# Edits to a nanobody against ribosomal protein uL24

Target, bacterial large ribosomal subunit protein uL24: MHVKKGDKVKVISGKDKGKSGVITHAFPKDNKVVIDGVAMAKRHLKGSAGKVGRIVERPRPIDASNVQKIEK

Starting nanobody, numbered sequentially rather than by an antibody scheme: QVQLVESGGGLVQSGDSLRLSCTASGRSISDYAMGWYRQAPGKRRELVADIWTLGTAYYADSVKGRFTISRDNTKDTVYLQMNSLKPEDTAVYYCNAEDVLTFDSYWGKGTQVTVSS

The predicted pose of the binder on its target:
């Protein structure tokens, strides 16, 4: 995988094209990365049988092919 | 797969403090969102606090200002500092880990907290 945790990257394709951020998690085996502020989605934190919980926004993993490392 | 073990529960009086610990084994918690849930007898399990991999925390309204969740990824441990305890806080407290890649969820066996008036 051409990027790693800690790399500053730009999203070059997909829904978030044009956004940039730092890779917070890298999963080379799955060709996935998590980028702070990119691919934000609502996540339901369940407390019980689908009733009590909380909605938060968290970055979803995206395919590493959608990002390019930012260099000078 | 991650295994979670809670500790620090007990019997205390109203107004006391307790600190719960949850230690993970099998995998590092750095790739997991961590949380504390509780279940009182005859009630549904409810979210108490949740903490993102980088430390952003969320709290149930009933515990805001009294409880603090924290994580130490180097020890694979998440904590719940519970201050100003009330009888209403009496429950079994469960640690939860959610994988940030797969969203698979793992639960501990729980630790009992009992707050007498």
């Amino acid at each position: 995988m051409h990027v790693k945790k800690g790399d500053k990257v730009k999203v070059i394709s997909g829904k978030d094209k044009g956004k940039s951020g730092v890779i917070t998690h890298a999963f080379p085996k799955d060709n996935k990365v998590v980028i702070d502020g990119v691919a934000m989605a609502k996540r339901h934190l369940k407390g019980s049988a689908g009733k009590v919980g909380r909605i938060v926004e968290r970055p979803r993993p995206i395919d590493a092919s959608n990002v390019q490392k930012i260099e000078k | 797969q991650v295994q979670l073990v809670e500790s620090g529960g007990g019997l205390v009086q109203s107004g006391d403090s307790l600190r719960l610990s949850c230690t993970a084994s099998g995998r590092s918690i750095s790739d997991y969102a961590m949380g504390w849930y509780r279940q009182a007898p005859g009630k549904r399990r409810e979210l108490v606090a949740d903490i993102w991999t980088l430390g952003t925390a969320y709290y149930a309204d009933s515990v805001k200002g009294r409880f603090t969740i924290s994580r130490d990824n180097t020890k694979d441990t998440v904590y719940l500092q519970m201050n100003s305890l009330k009888p209403e806080d009496t429950a079994v407290y469960y640690c939860n880990a959610e994988d940030v890649l797969t969203f698979d969820s793992y639960w501990g066996k729980g630790t009992q907290v009992t707050v007498s008036s």

All structures and effects on binding described here were computed, not measured.

1. The first mutant combined Y58W, V100I and S105N. Y58 in CDR2 had rested against target R54 and V56, and V100 in CDR3 against target H25 and F27, while S105 had no regular partner. The mutant ranked better and became the baseline. W58 kept only target R54, and I100 kept the valine's partners. Binder L47 also reached target R54, and binder D50 formed a salt bridge to it while leaving target L45. Better packing around that arginine may have helped, though no edit was isolated.

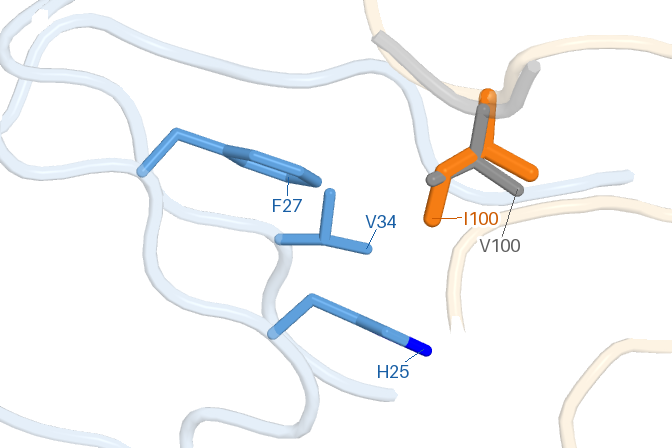
V100I beside target H25, F27 and V34, with the old side chain gray, the new one orange and target residues blue. Each close-up shows one of several predicted models, with close polar atoms joined by dashes; some don't hold up in repeat predictions, and the text doesn't count them.

2. L101Y changed a CDR3 leucine that had nestled among target F27, D30, K32 and P61. The calculation strongly disfavored it, and the baseline stood. No reliable binding pose emerged, suggesting that this niche could not accommodate a long, rigid ring with a polar tip.

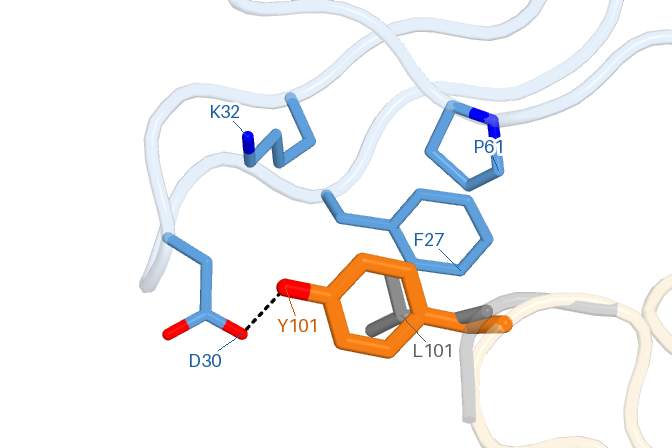
L101Y among target F27, D30, K32 and P61.

3. Next came A33L, L54F and W58S. A33 had grazed target R58, L54 had touched target T24, and W58 had lain against target R54. This mutant ranked far worse and was dropped. Its placement was uncertain, but serine would have removed a broad surface for the arginine to lie on, and either enlarged side chain could have caused crowding.

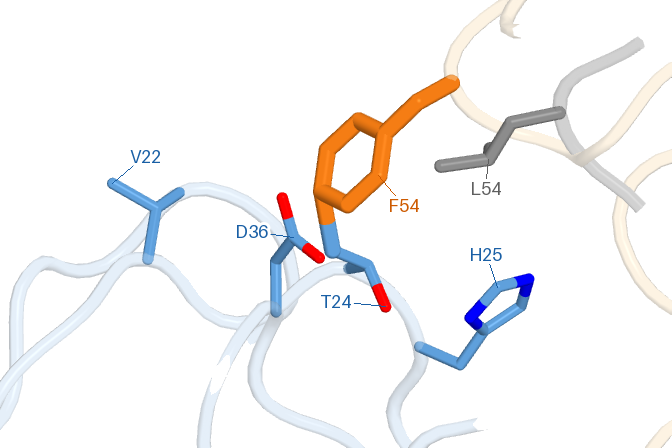
L54F near target V22, T24, H25 and D36.

4. D31N, L54F and L101F altered the contacts with, respectively, target F27, target T24 and the niche between target F27 and P61. The combination was strongly disfavored and set aside. The complex could not be modelled with confidence. A ring at binder position 101 was a plausible cause, given L101Y, although L54F had also appeared in the previous mutant.

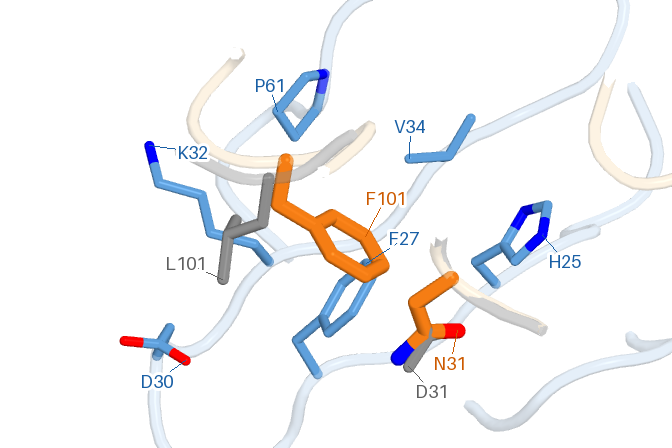
L101F and D31N laid onto the earlier design's pose, near target F27, D30, K32 and P61.

5. F103L replaced a CDR3 ring that had leaned on target R43. It ranked better and was carried forward. L103 touched both R43 and R60 of the target, and the backbone at binder I100 and L101 gained hydrogen bonds to R60. Binder R45 also formed a main-chain hydrogen bond with target S48. The smaller side chain probably let the loop and target R60 settle closer together.

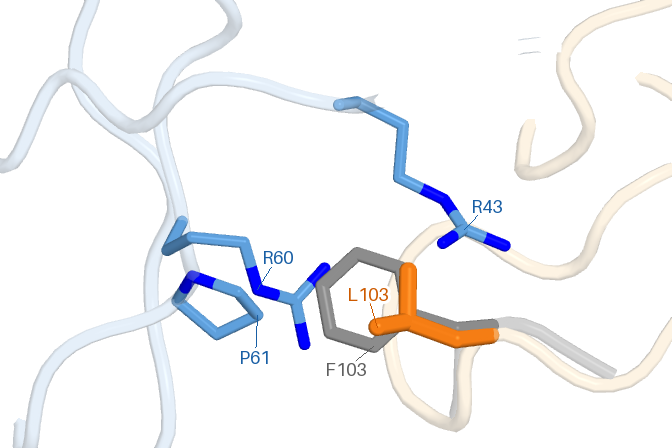
F103L beside target R43, R60 and P61.

6. L54N, L101M and N105Y were made together. L54 had contacted target T24, L101 had filled its niche beside target F27, and N105 had brushed target R43. The mutant ranked worse, leaving the baseline unchanged. M101 preserved the leucine's contacts, as a flexible nonpolar chain might, and Y105 only skimmed target R43 and K46. N54 had no lasting contact, and neighboring binder T53 lost its hydrogen bond to target H25, which may have contributed to the decline.

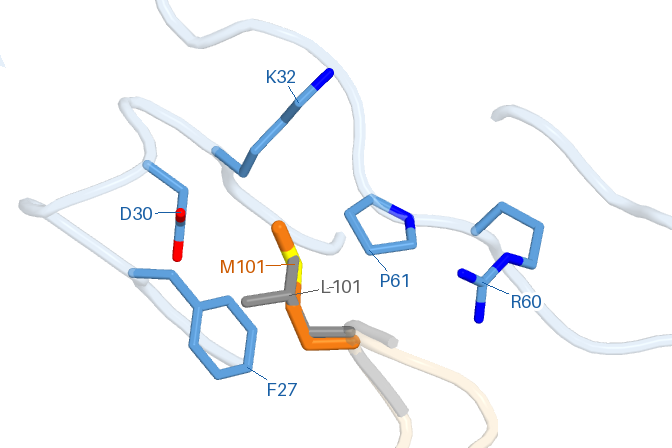
L101M among target F27, D30, K32, R60 and P61.

7. This mutant carried Y32F, L54S and D99Y. Of the old residues, only L54 had made steady contact, with target T24. The calculation favored the set, and all three edits entered the baseline. Y99 now lay against target F27, while F32 and S54 had no stable partners, and binder R44 and R45 lost their contacts with target S48. The new aromatic packing was a likely benefit, but could not be separated from the other edits.

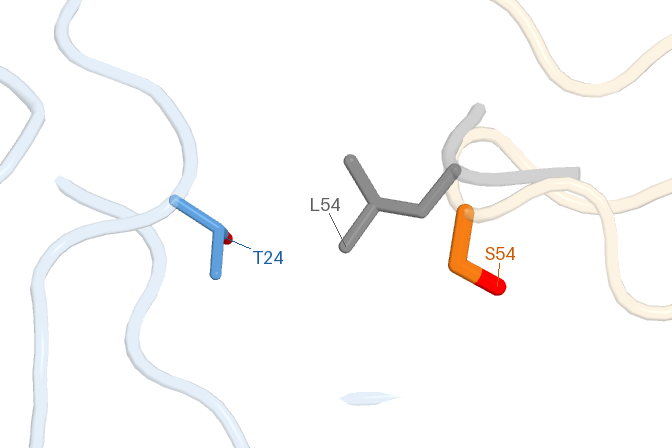
L54S beside target T24.

8. A33D, D50S and Y99D redistributed negative charge. A33 had sat at the edge of target R58, D50 had formed salt bridges with target R54 and R58, and Y99 had met target F27. The result ranked far worse and was not kept. No trustworthy pose was found. The edits removed both a charge partner and an aromatic contact, and an aspartate at position 33 apparently could not compensate.

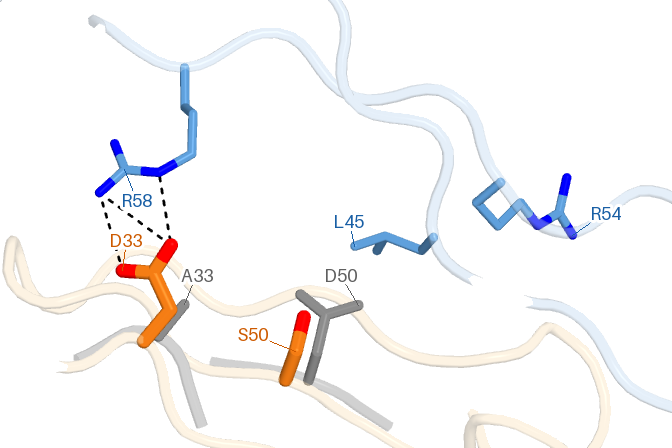
D50S and A33D near target L45, R54 and R58.

9. W58Y and I100V restored starting residues, alongside L101A. W58 had contacted target R54, I100 target H25 and F27, and L101 its usual niche. The mutant was strongly disfavored and discarded. A101 reached only target F27, V100 touched target F27 and V34, and Y58 regained target V56. Binder D50 traded its bridge to target R54 for contact with target L45, and binder K64 came near the like-charged R54. An underfilled niche and poorer charge pairing probably both mattered.

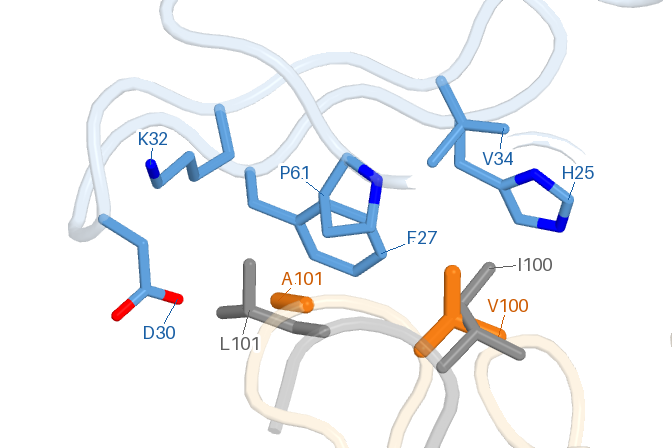
L101A and I100V among target H25, F27, D30, K32, V34 and P61.

10. E98L changed the CDR3 glutamate that had formed salt bridges with target R43 and R58. On its own, this edit ranked far worse, so E98 stayed. The prediction gave no dependable pose. Leucine has similar bulk but no charge, which pointed to the carboxylate as the important feature between these arginines.

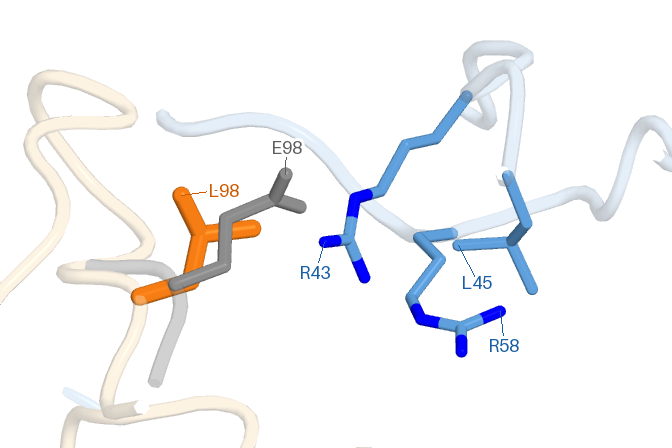
E98L near target R43, L45 and R58.

11. D31G, T53Y and E98Y followed. D31 had touched target F27, T53 had hydrogen-bonded to target H25, and E98 had paired with target R43 and R58. The calculation strongly disfavored this mutant, and the baseline held. Its contacts could not be read reliably. Losing the glutamate may have been enough, so little could be concluded about the other edits.

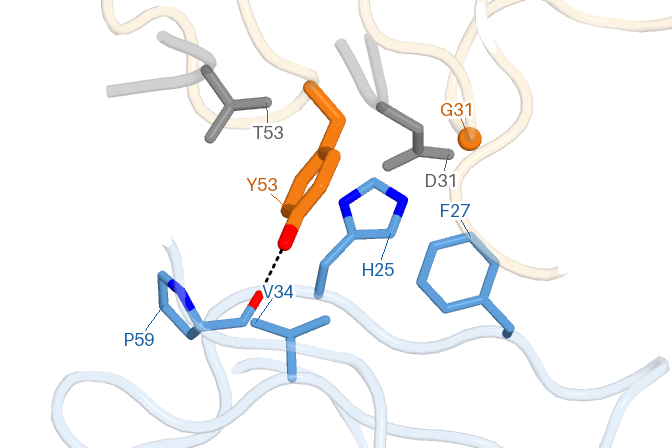
T53Y and D31G near target H25, F27, V34 and P59.

12. Another mutant joined A33G, D50P and I100W. A33 had lightly touched target R58, D50 had bridged target R54 and R58, and I100 had rested on target H25 and F27. It ranked far worse and was dropped, with no convincing complex predicted. Proline removed a charge and may have distorted its strand, while tryptophan may have been too large for the isoleucine's place.

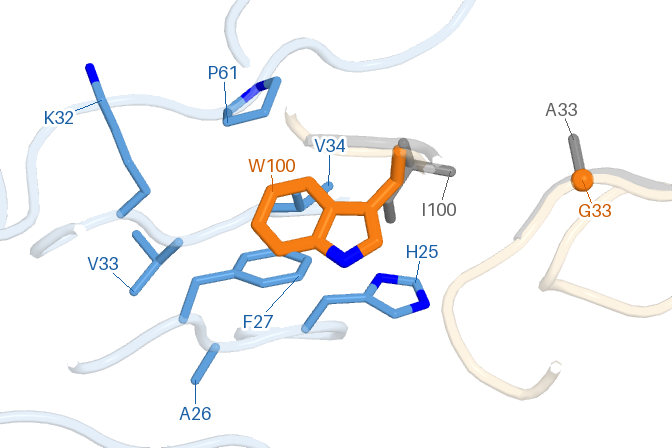
I100W and A33G laid onto the earlier design's pose, near target H25, F27, V34 and P61.

13. E98N, L103V and N105D all lay in CDR3. E98 had paired with target R43 and R58, L103 had contacted target R43 and R60, and N105 had just reached R43. These edits were strongly disfavored and left behind. N98 and D105 made no steady contacts, V103 only grazed target R43, and binder T53 lost its hydrogen bond to target H25. A neutral amide seemed a poor substitute for glutamate, although reduced packing at position 103 could have shared the blame.

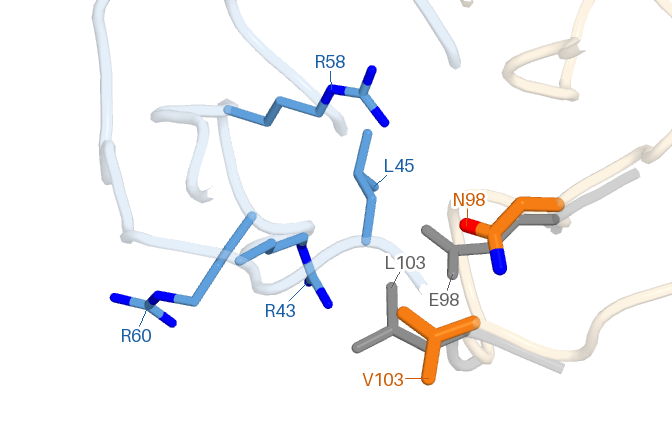
L103V and E98N near target R43, L45, R58 and R60.

14. E98K reversed the charge of the residue that had bridged target R43 and R58. It ranked far worse than the baseline, which was retained. The nanobody could not be placed with confidence, consistent with lost salt bridges and repulsion between lysine and the arginines.

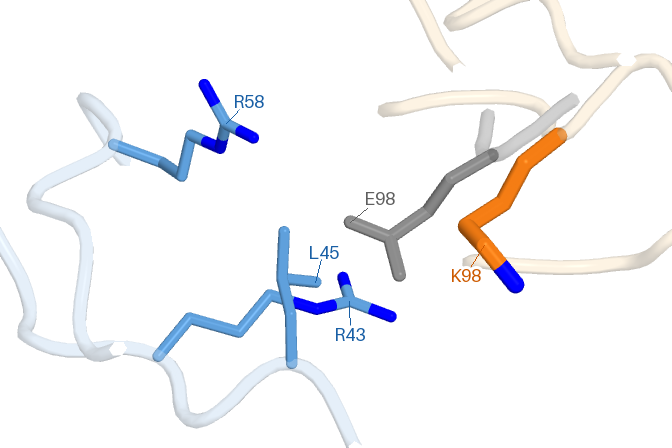
E98K near target R43, L45 and R58.

15. W58Y and I100V returned, now with L101P. The old residues had contacted, in turn, target R54, target H25 and F27, and the niche extending to target P61. The calculation strongly disfavored the mutant, and it was not adopted. Unlike mutant 9, which differed only in having alanine at 101, it yielded no credible pose. Proline may have bent the loop as well as underfilling the niche.

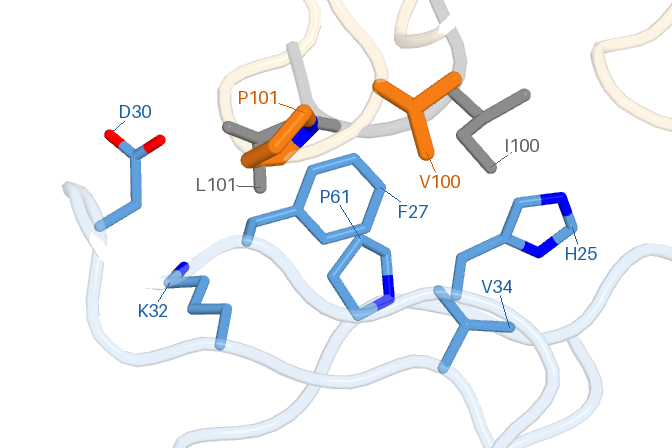
L101P and I100V among target H25, F27, D30, K32, V34 and P61.

16. T53A trimmed the CDR2 threonine that had both touched and hydrogen-bonded to target H25. The edit ranked worse, and threonine was kept. A53 still touched the histidine but lacked the hydrogen bond, suggesting that the hydroxyl added something beyond simple packing.

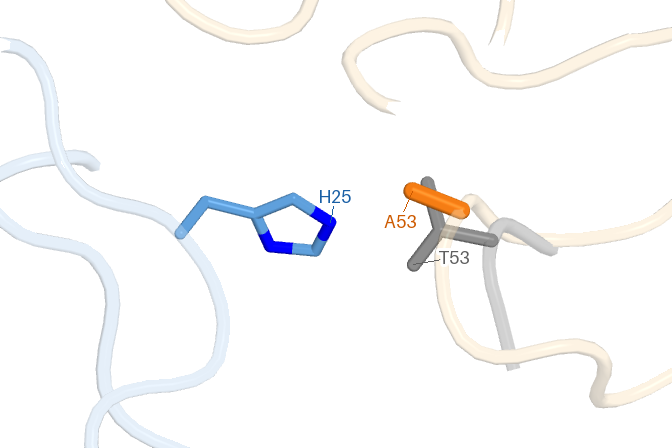
T53A beside target H25.

The best design overall was mutant 7, which ranked far better than the start and had a confidently predicted interface. It carried Y32F, L54S, Y58W, D99Y, V100I, F103L and S105N.

Final sequence: QVQLVESGGGLVQSGDSLRLSCTASGRSISDFAMGWYRQAPGKRRELVADIWTSGTAWYADSVKGRFTISRDNTKDTVYLQMNSLKPEDTAVYYCNAEYILTLDNYWGKGTQVTVSS

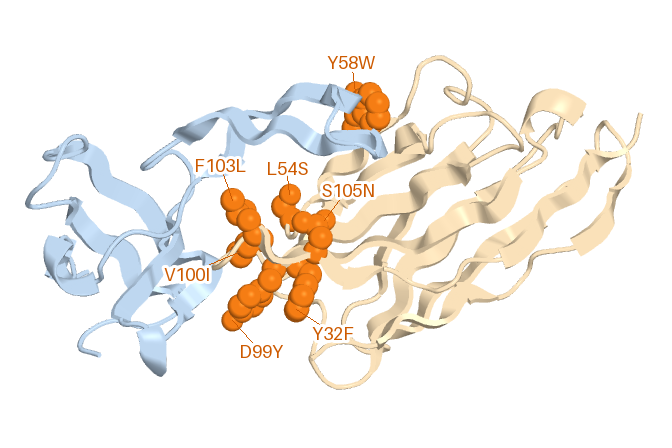
The final complex, with the target pale blue, the binder pale orange and side chains that differ from the start as orange spheres.

Against this target, the predictions favored acidic side chains facing the arginines: binder E98 for target R43 and R58, and binder D50 for target R54 and R58, though D50 was never changed alone. They also favored a nonpolar cluster around target F27, made of binder Y99, I100 and L101, with leucine rather than phenylalanine at binder position 103 beside target R43 and R60. In CDR2, the preferred design had a hydrogen-bonding threonine at 53 for target H25, W52 against target R58 and P59, and W58 against target R54.

The changes most clearly disfavored were removing or reversing the charge at binder position 98, placing tyrosine at 101 and, less severely, replacing T53 with alanine. Mutants that lost D50, or put phenylalanine, alanine or proline at 101, also ranked far worse, but always in the company of other edits.